# Fitting a nanobody to a GIY-YIG domain-containing protein

The nanobody covers a patch of this GIY-YIG domain-containing protein where strands rich in aromatic residues meet acidic loops and charged helices.

Target sequence: MDDDTVYYVYILETKVKKSGKIKYYTGYTSDLYKRLRQHKENRGAKFCRGKKIKLKYFETHFTRSEAMRRELEIKALTHAEKAKLISTFQNG

Starting nanobody: QVQLQESGGGLVQPGGSLRLSCAASGFTISKYEMSWVRQAPGEGREWVSSILPSGGRTFYAKSVKGRFTIARDNVKNTLYLLMDSLKSDDTAVYYCAKAIRRDGFSFYSWGQGTQVTVSS

A model of the two together, with the target as the first chain:
Amino acid sequence: MDDDTVYYVYILETKVKKSGKIKYYTGYTSDLYKRLRQHKENRGAKFCRGKKIKLKYFETHFTRSEAMRRELEIKALTHAEKAKLISTFQNG
Amino acid sequence: QVQLQESGGGLVQPGGSLRLSCAASGFTISKYEMSWVRQAPGEGREWVSSILPSGGRTFYAKSVKGRFTIARDNVKNTLYLLMDSLKSDDTAVYYCAKAIRRDGFSFYSWGQGTQVTVSS
Repeated sequence: MDDDTVYYVYILETKVKKSGKIKYYTGYTSDLYKRLRQHKENRGAKFCRGKKIKLKYFETHFTRSEAMRRELEIKALTHAEKAKLISTFQNG
Repeated sequence: QVQLQESGGGLVQPGGSLRLSCAASGFTISKYEMSWVRQAPGEGREWVSSILPSGGRTFYAKSVKGRFTIARDNVKNTLYLLMDSLKSDDTAVYYCAKAIRRDGFSFYSWGQGTQVTVSS
């Protein structure tokens, strides 16, 4: 086990360019900024292709299993619940 | 009530050093995961470093590992970030954060932030 590995669980705001419709994408990764670049370059998740992407939320975890569990929990949240989680993060 | 007060920011040249402080009141910092998070103008927040309760294991973002050191002083109830070999990319407002992990959620309490500017 790599003691220095940090895992990120994050929420992206995606905005469909034509309609402006906002949807949230949840992911996890050990290299957040590489993953964000992949999404922006349309080499990431299909959900994010052709959309404007903003990182709105992240949390750190120090084991892969914690991050995987947390990603599933956040994915199961409704749009309104994700928005609340984002608001809490942004406002402190 | 929880209060976090950052200080120690300022203007430094590339290659310089700073020590940030975060004085905490209303809770005991050694009982919680404590973190530094930074935000550059026009950017989202970026996690910098964390120190865990019990045992005091430390973690660092790749962008700062080897250059920054997180530490705490339990007597003064104060968290520190020792920054060496500063680069222009380190320019940001730095926030001290208390993390609470309950029932699979992470909650953060934030301080007001302290500005670090690295420019020649």

All structures and binding effects here come from computation, and none has been measured. Numbering is sequential along each chain and follows no antibody convention. Each round is compared with the incumbent, the best design so far, and its changes carry forward only if it takes that place.

## Round 1: S50N and F59L

In the binder's CDR2, Ser50 grazes the target's Phe62, while Phe59 rests against target Val6 and Phe62. What do asparagine and leucine do in their places?

The pair is predicted to be deleterious. No reliable pose emerges, though leucine may cover this hydrophobic patch less well than a flat ring.

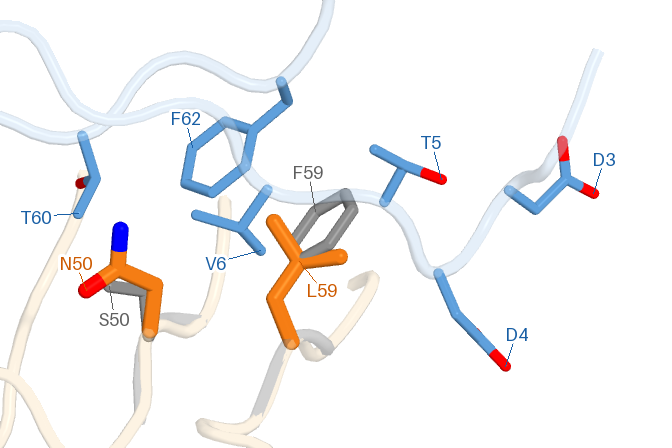
S50N and F59L overlaid on the earlier pose near target Val6 and Phe62, with old side chains gray, new ones orange and target residues blue. Here and below, any dashes link polar atoms that lie close in one sampled model; only those that persist from model to model count as bonds in the text.

## Round 2: R57K and F59I

What if binder Arg57, which brushes target Asp3, becomes lysine, and Phe59 becomes isoleucine over target Val6 and Phe62?

The predicted effect is damaging, and the binder's placement is uncertain. Keeping the charge at 57 and the hydrophobicity at 59 is apparently not enough.

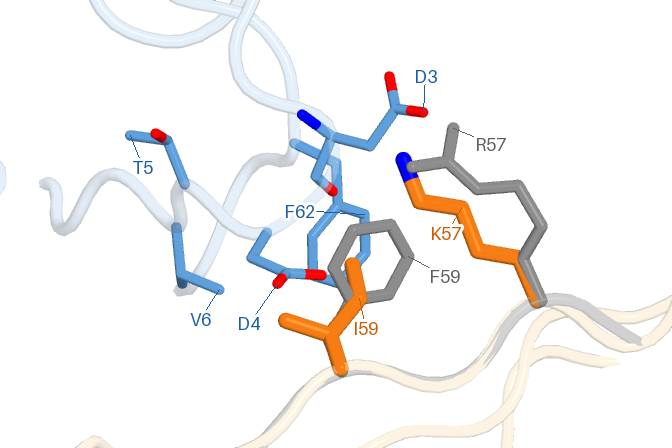
R57K and F59I overlaid on the earlier pose near target Asp3, Val6 and Phe62.

## Round 3: S50R and S106D

Binder Ser50 skims target Phe62, and Ser106 in CDR3 skims target Tyr57, Glu59 and Arg70. Can these serines become charged?

Doing so is predicted to be deleterious, with no dependable pose. Aspartate might repel the target's Glu59, or arginine might crowd the interface.

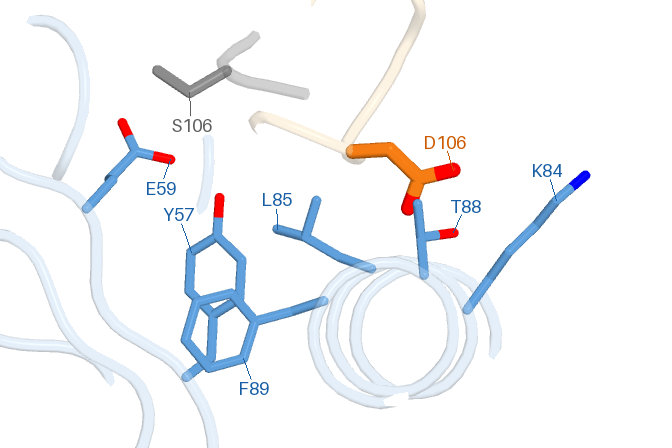
S106D overlaid on the earlier pose near target Tyr57 and Glu59.

## Round 4: E33V and F107Q

Binder Glu33 leans on target Phe62, and Phe107 just reaches target Thr88. How do valine and glutamine compare?

They are predicted to be neutral, so the incumbent stays. Val33 only grazes target Phe62, and Gln107 target Tyr57 and Thr88. Hydrogen bonds to the target's Thr60 and Arg70 disappear, so the contacts do not explain the even result.

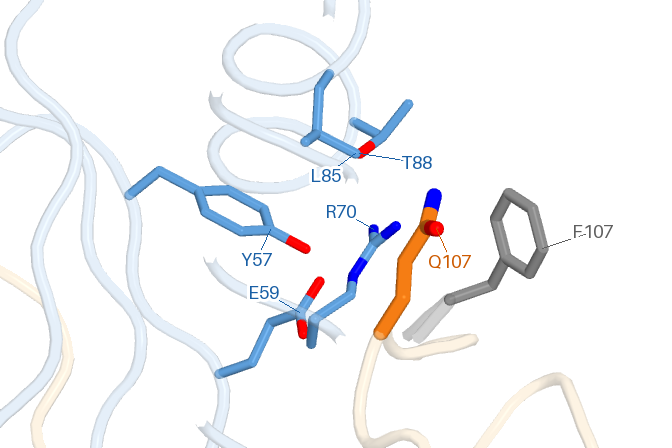
F107Q near target Tyr57 and Thr88.

## Round 5: G104H and S106F

The backbone of binder Gly104 hydrogen-bonds to target Arg70, and Ser106 lightly meets target Tyr57, Glu59 and Arg70. What happens with rings at both positions?

The combination is predicted to be beneficial and becomes the incumbent. His104 keeps the backbone bond and adds a hydrogen bond to target Glu73. Phe106 lies against target Glu59, its backbone bonding to target Tyr57.

Elsewhere, binder Arg101 gains a bond to target Thr60 and binder Tyr108 meets target Phe58, while binder Arg45 loses its bond to target Phe89. The larger side chains probably fill unused space, though neither can be credited alone.

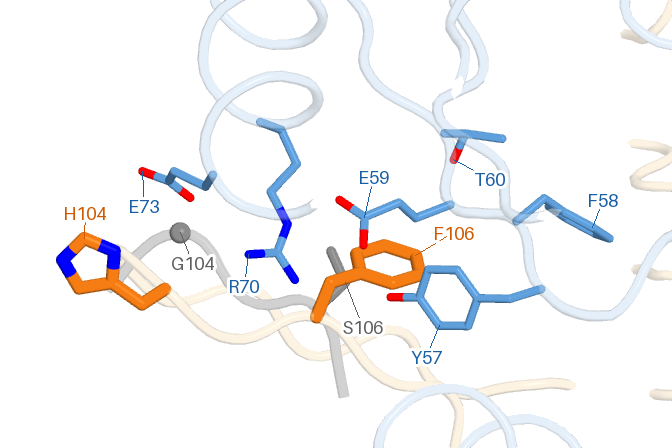
G104H and S106F near target Tyr57, Glu59, Arg70 and Glu73.

## Round 6: F105Y and F107H

Binder Phe105 brushes target Arg70, and Phe107 now has no lasting contact. What comes of making both rings more polar?

This is predicted to be advantageous, and both changes carry forward. Tyr105 still brushes Arg70, and His107 grazes target Thr88 and Gly92. Such faint contacts leave the gain unexplained.

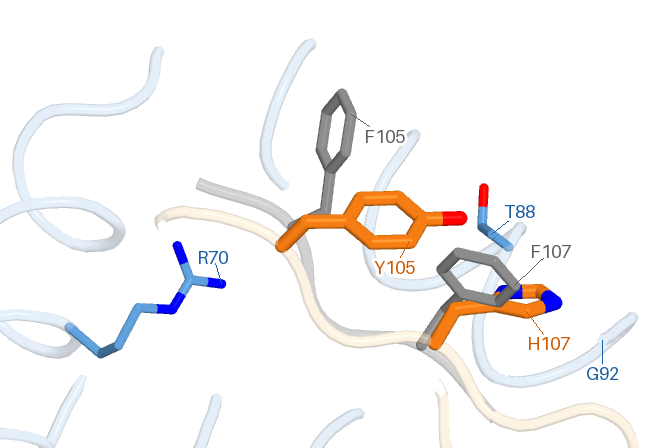
F105Y and F107H near target Arg70, Thr88 and Gly92.

## Round 7: L52Y and H104Q

Binder Leu52 sits against target Phe62, while His104 now hydrogen-bonds to target Arg69 and Glu73. Can tyrosine and glutamine stand in?

The swap is predicted to be strongly damaging. Tyr52 still meets Phe62, but Gln104 loses both side-chain bonds. Binder Lys62 also loses its salt bridge to target Asp31, suggesting a disturbance that spreads across the interface.

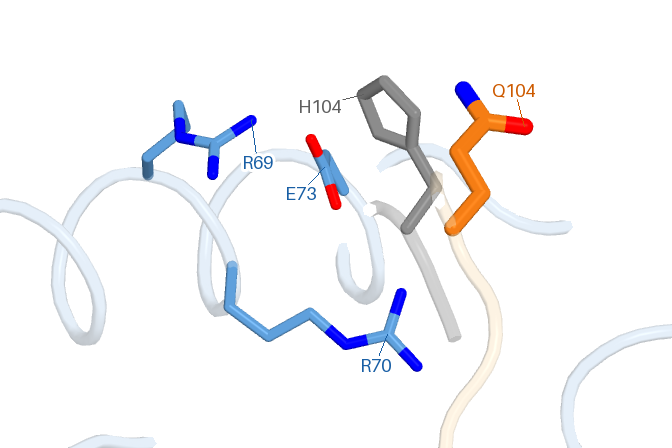
H104Q near target Arg69, Arg70 and Glu73.

## Round 8: R57A and H104A

What if alanine replaces both binder Arg57, now bonded to the backbone of target Asp3, and His104, bonded to target Arg69 and Glu73?

A strongly deleterious effect is predicted. Ala57 loses steady contact, and Ala104 keeps only its backbone bond to target Arg70. Methyl groups cannot hydrogen-bond, which probably accounts for the cost.

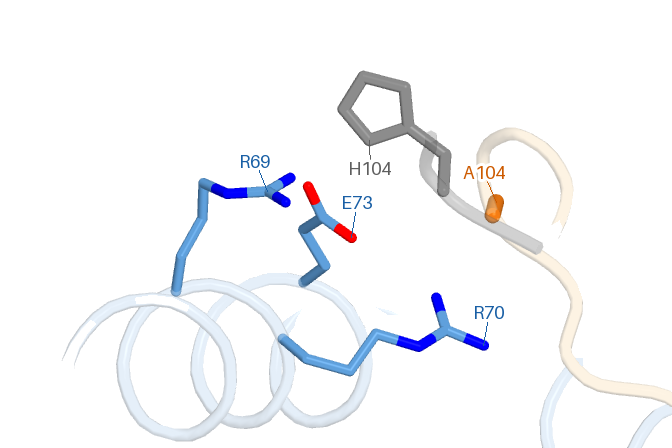
H104A near target Arg69, Arg70 and Glu73.

## Round 9: R57Y and F59D

Binder Arg57 holds the backbone of target Asp3, and Phe59 covers target Asp4, Val6 and Phe62. How do tyrosine and aspartate fare?

They are predicted to be severely damaging, and no trustworthy pose results. Removing a positive charge and adding a negative one plausibly suits this acidic loop poorly.

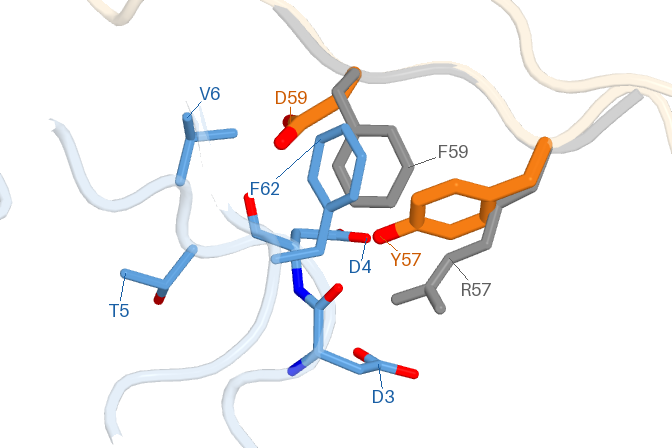
R57Y and F59D overlaid on the earlier pose near target Asp3, Asp4 and Val6.

## Round 10: F59I and R101L

Binder Phe59 covers target Val6 and Phe62, and Arg101 hydrogen-bonds to target Thr60 and His61. Will aliphatic side chains serve?

The pair is predicted to be highly deleterious. The pose is unresolved, but leucine's side chain cannot supply arginine's hydrogen bonds, which may compound the loss of the ring.

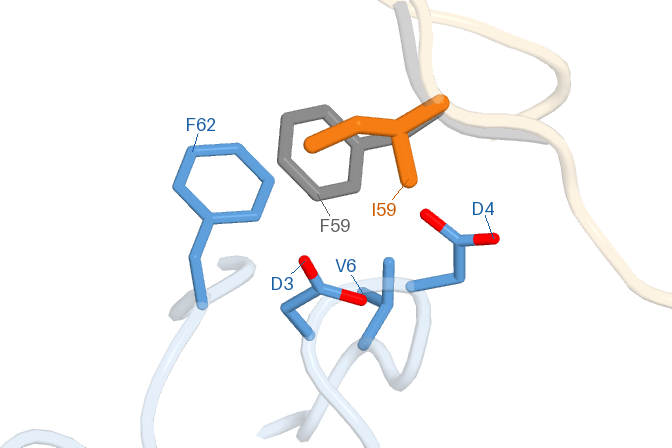
F59I overlaid on the earlier pose near target Val6 and Phe62.

## Round 11: R57F and S109Y

What do aromatics do in place of binder Arg57, bonded to target Asp3, and Ser109, which skims target Gly92?

Their predicted effect is strongly damaging, with no clear placement for the binder. Either the loss of arginine's bond or the bulk at 109 could be responsible.

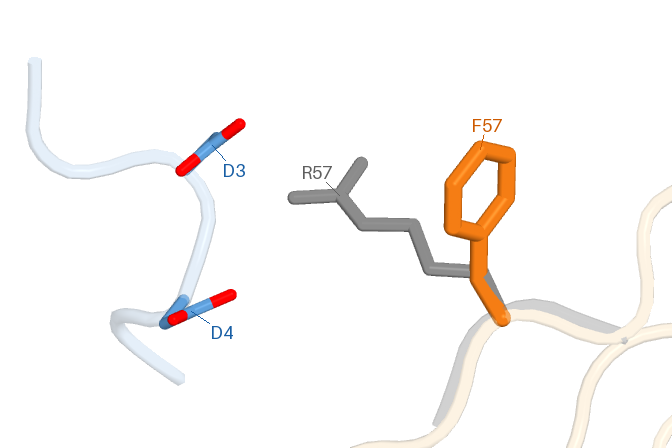
R57F overlaid on the earlier pose near target Asp3 and Asp4.

## Round 12: R57S and H104G

Binder Arg57 reaches target Asp3, and His104 links target Arg69 and Glu73. What follows if they shrink to serine and the original glycine?

This is predicted to be deleterious. Ser57 has no stable partner, and Gly104 retains just the backbone bond to target Arg70. The missing side-chain bonds are again the likely cause.

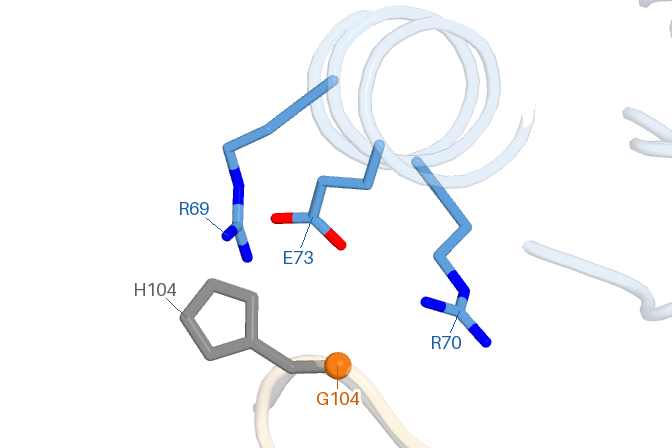
H104G near target Arg69, Arg70 and Glu73.

## Round 13: R101G and F106K

Binder Arg101 bonds to target Thr60 and His61, and Phe106 rests on target Glu59. How does glycine at 101 work with lysine beside that acid?

Together they are predicted to be very damaging. Lys106 contacts target Tyr57, Glu59, Thr60 and His61, but Gly101 holds nothing, and binder His104 loses its bond to target Glu73. The new contacts apparently cannot replace the old.

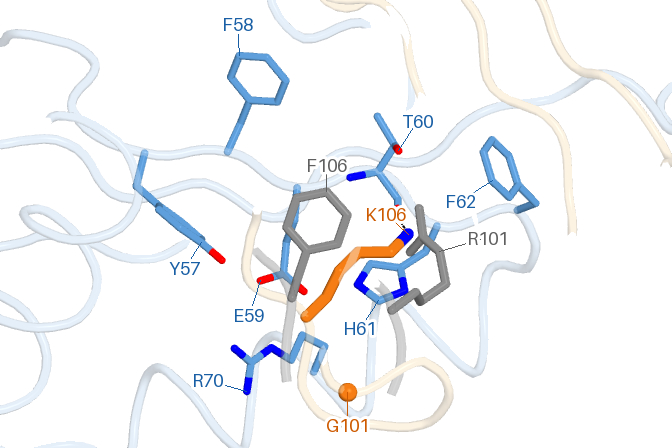
R101G and F106K near target Glu59, Thr60 and His61.

## Round 14: R101V and Y108R

What if binder Arg101, the partner of target Thr60 and His61, becomes valine, while Tyr108, lying against target Phe58 and Phe89, becomes arginine?

The result is predicted to be strongly deleterious, without a credible pose. Valine lacks arginine's hydrogen-bond donors, and a charge may sit badly against two phenyl rings.

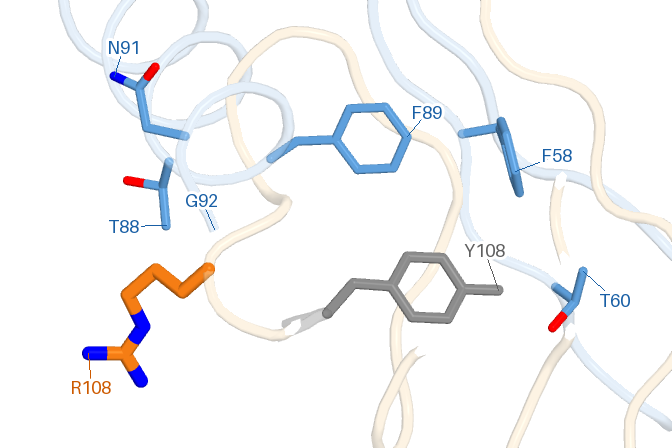
Y108R overlaid on the earlier pose near target Phe58 and Phe89.

## Round 15: R101S and Y108F

Can serine take over from binder Arg101 at target Thr60 and His61, with phenylalanine replacing Tyr108 at target Phe58 and Phe89?

These changes are predicted to be severely damaging, and the pose is uncertain. Because the ring at 108 survives, suspicion falls on losing arginine, although tyrosine's hydroxyl may matter too.

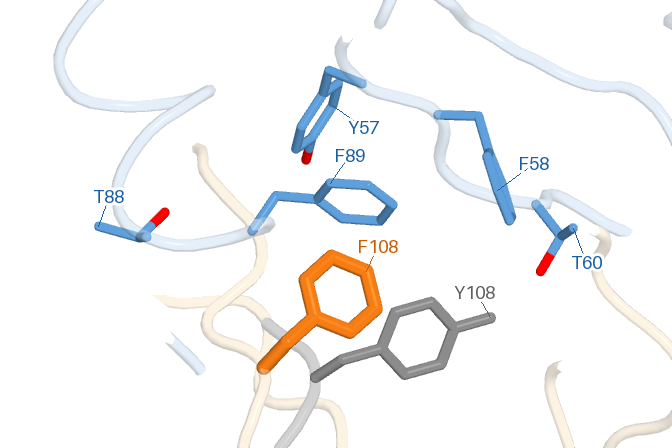
Y108F near target Phe58 and Phe89.

## Round 16: F59E and F106Y

Binder Phe59 covers target Asp4, Val6 and Phe62, and Phe106 meets target Glu59. What do glutamate and tyrosine bring?

They are predicted to be highly deleterious. No convincing pose appears, but glutamate would plausibly repel Asp4 and cover the hydrophobic patch poorly.

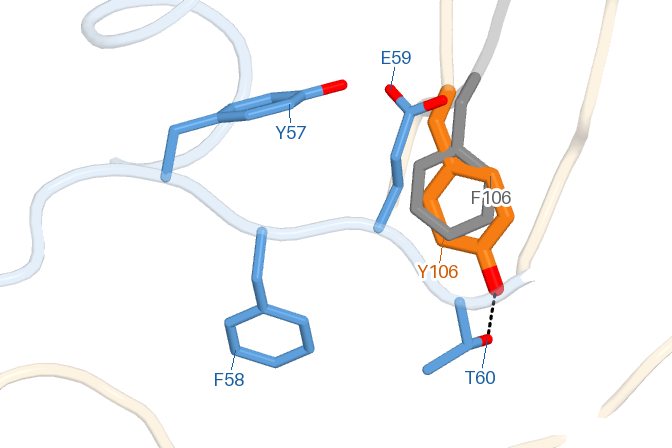
F106Y near target Glu59 and Thr60.

## Round 17: S54E and F106S

Binder Ser54 has no regular partner, while Phe106 leans on target Glu59. What happens with glutamate at 54 and serine restored at 106?

A very damaging effect is predicted. Glu54 stays unengaged, and Ser106 bonds through its backbone to target Tyr57 but gives up Glu59. Binder His104 loses its bond to target Glu73, hinting that the ring helps position CDR3.

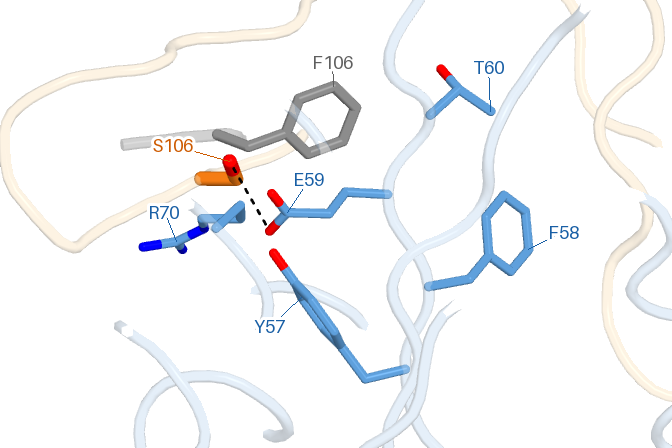
F106S near target Tyr57 and Glu59.

## Round 18: F59V and F106Y

How does the binder respond to valine for Phe59, over target Asp4, Val6 and Phe62, and tyrosine for Phe106, against target Glu59?

The pair is predicted to be strongly deleterious. Val59 keeps Val6 and Phe62, and Tyr106 keeps Glu59 while adding bonds to target Thr60. However, binder His104 loses its backbone bond to target Arg70, and binder Glu43 its salt bridge to target Lys40. The local gains may come at the expense of overall fit.

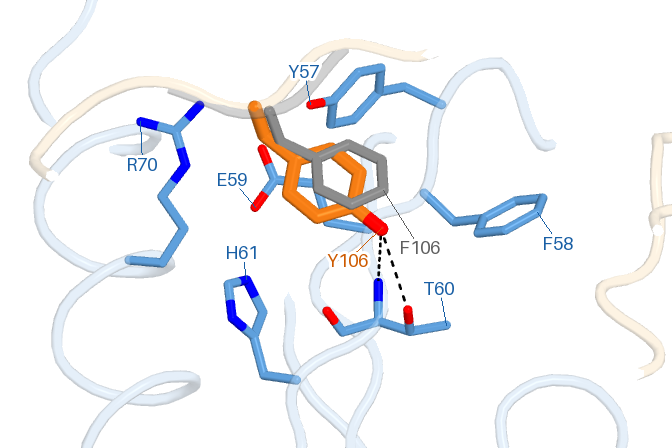
F106Y near target Glu59, Thr60 and Arg70.

## Round 19: F59Y and A99V

Binder Phe59 lies over target Asp4, Val6 and Phe62, while Ala99 makes no lasting contact. How do tyrosine and valine fare?

They are predicted to be beneficial, giving a new incumbent. Tyr59 keeps a ring against Val6 and Phe62, Val99 remains unengaged, and binder Arg57 gains a salt bridge to target Asp4. That bridge may help, but the two changes cannot be separated.

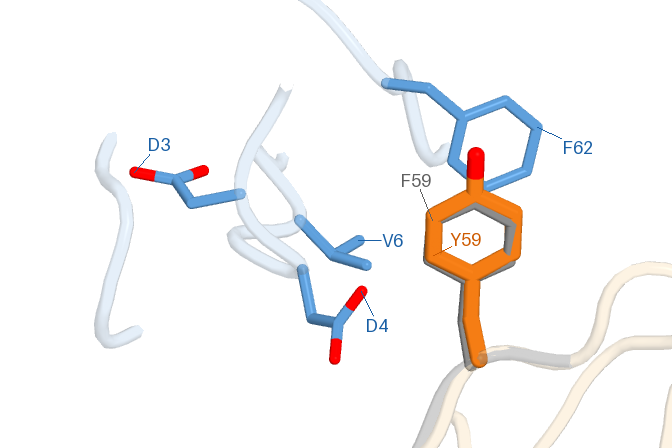
F59Y near target Asp4, Val6 and Phe62.

## Which design comes out best?

It carries F59Y, A99V, G104H, F105Y, S106F and F107H. Together these are predicted to be strongly advantageous over the start, with moderate confidence in the modelled interface.

Final nanobody: QVQLQESGGGLVQPGGSLRLSCAASGFTISKYEMSWVRQAPGEGREWVSSILPSGGRTYYAKSVKGRFTIARDNVKNTLYLLMDSLKSDDTAVYYCAKVIRRDHYFHYSWGQGTQVTVSS

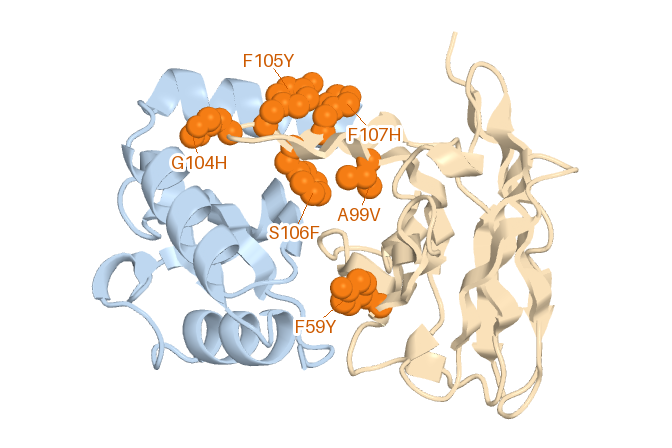
The final complex, with the target pale blue, the binder pale orange and side chains that differ from the start as orange spheres.

## What does this target want from a binder?

Because the changes come in pairs, preferences at single positions are inferences. In CDR3, the predictions favor arginine at 101 to hydrogen-bond with target Thr60 and His61, histidine at 104 to link target Arg69 and Glu73, and phenylalanine at 106 against target Glu59. In CDR2, they favor an aromatic ring at 59 over target Val6 and Phe62, with arginine at 57 facing target Asp3 and Asp4.

Binder Tyr108 covers target Phe58 and Phe89, though it is only ever changed alongside Arg101. The untested framework also carries much of the modelled interface. Its Trp47 lies against target Val6, Tyr8, Phe58 and Thr60, its Trp110 meets target Phe89 and Gly92, and its Glu43, Lys62 and Lys65 form salt bridges.

The predictions disfavor acidic or aliphatic side chains at binder position 59 and every replacement tried for Arg57, Arg101, His104 or Phe106, even those that add local contacts.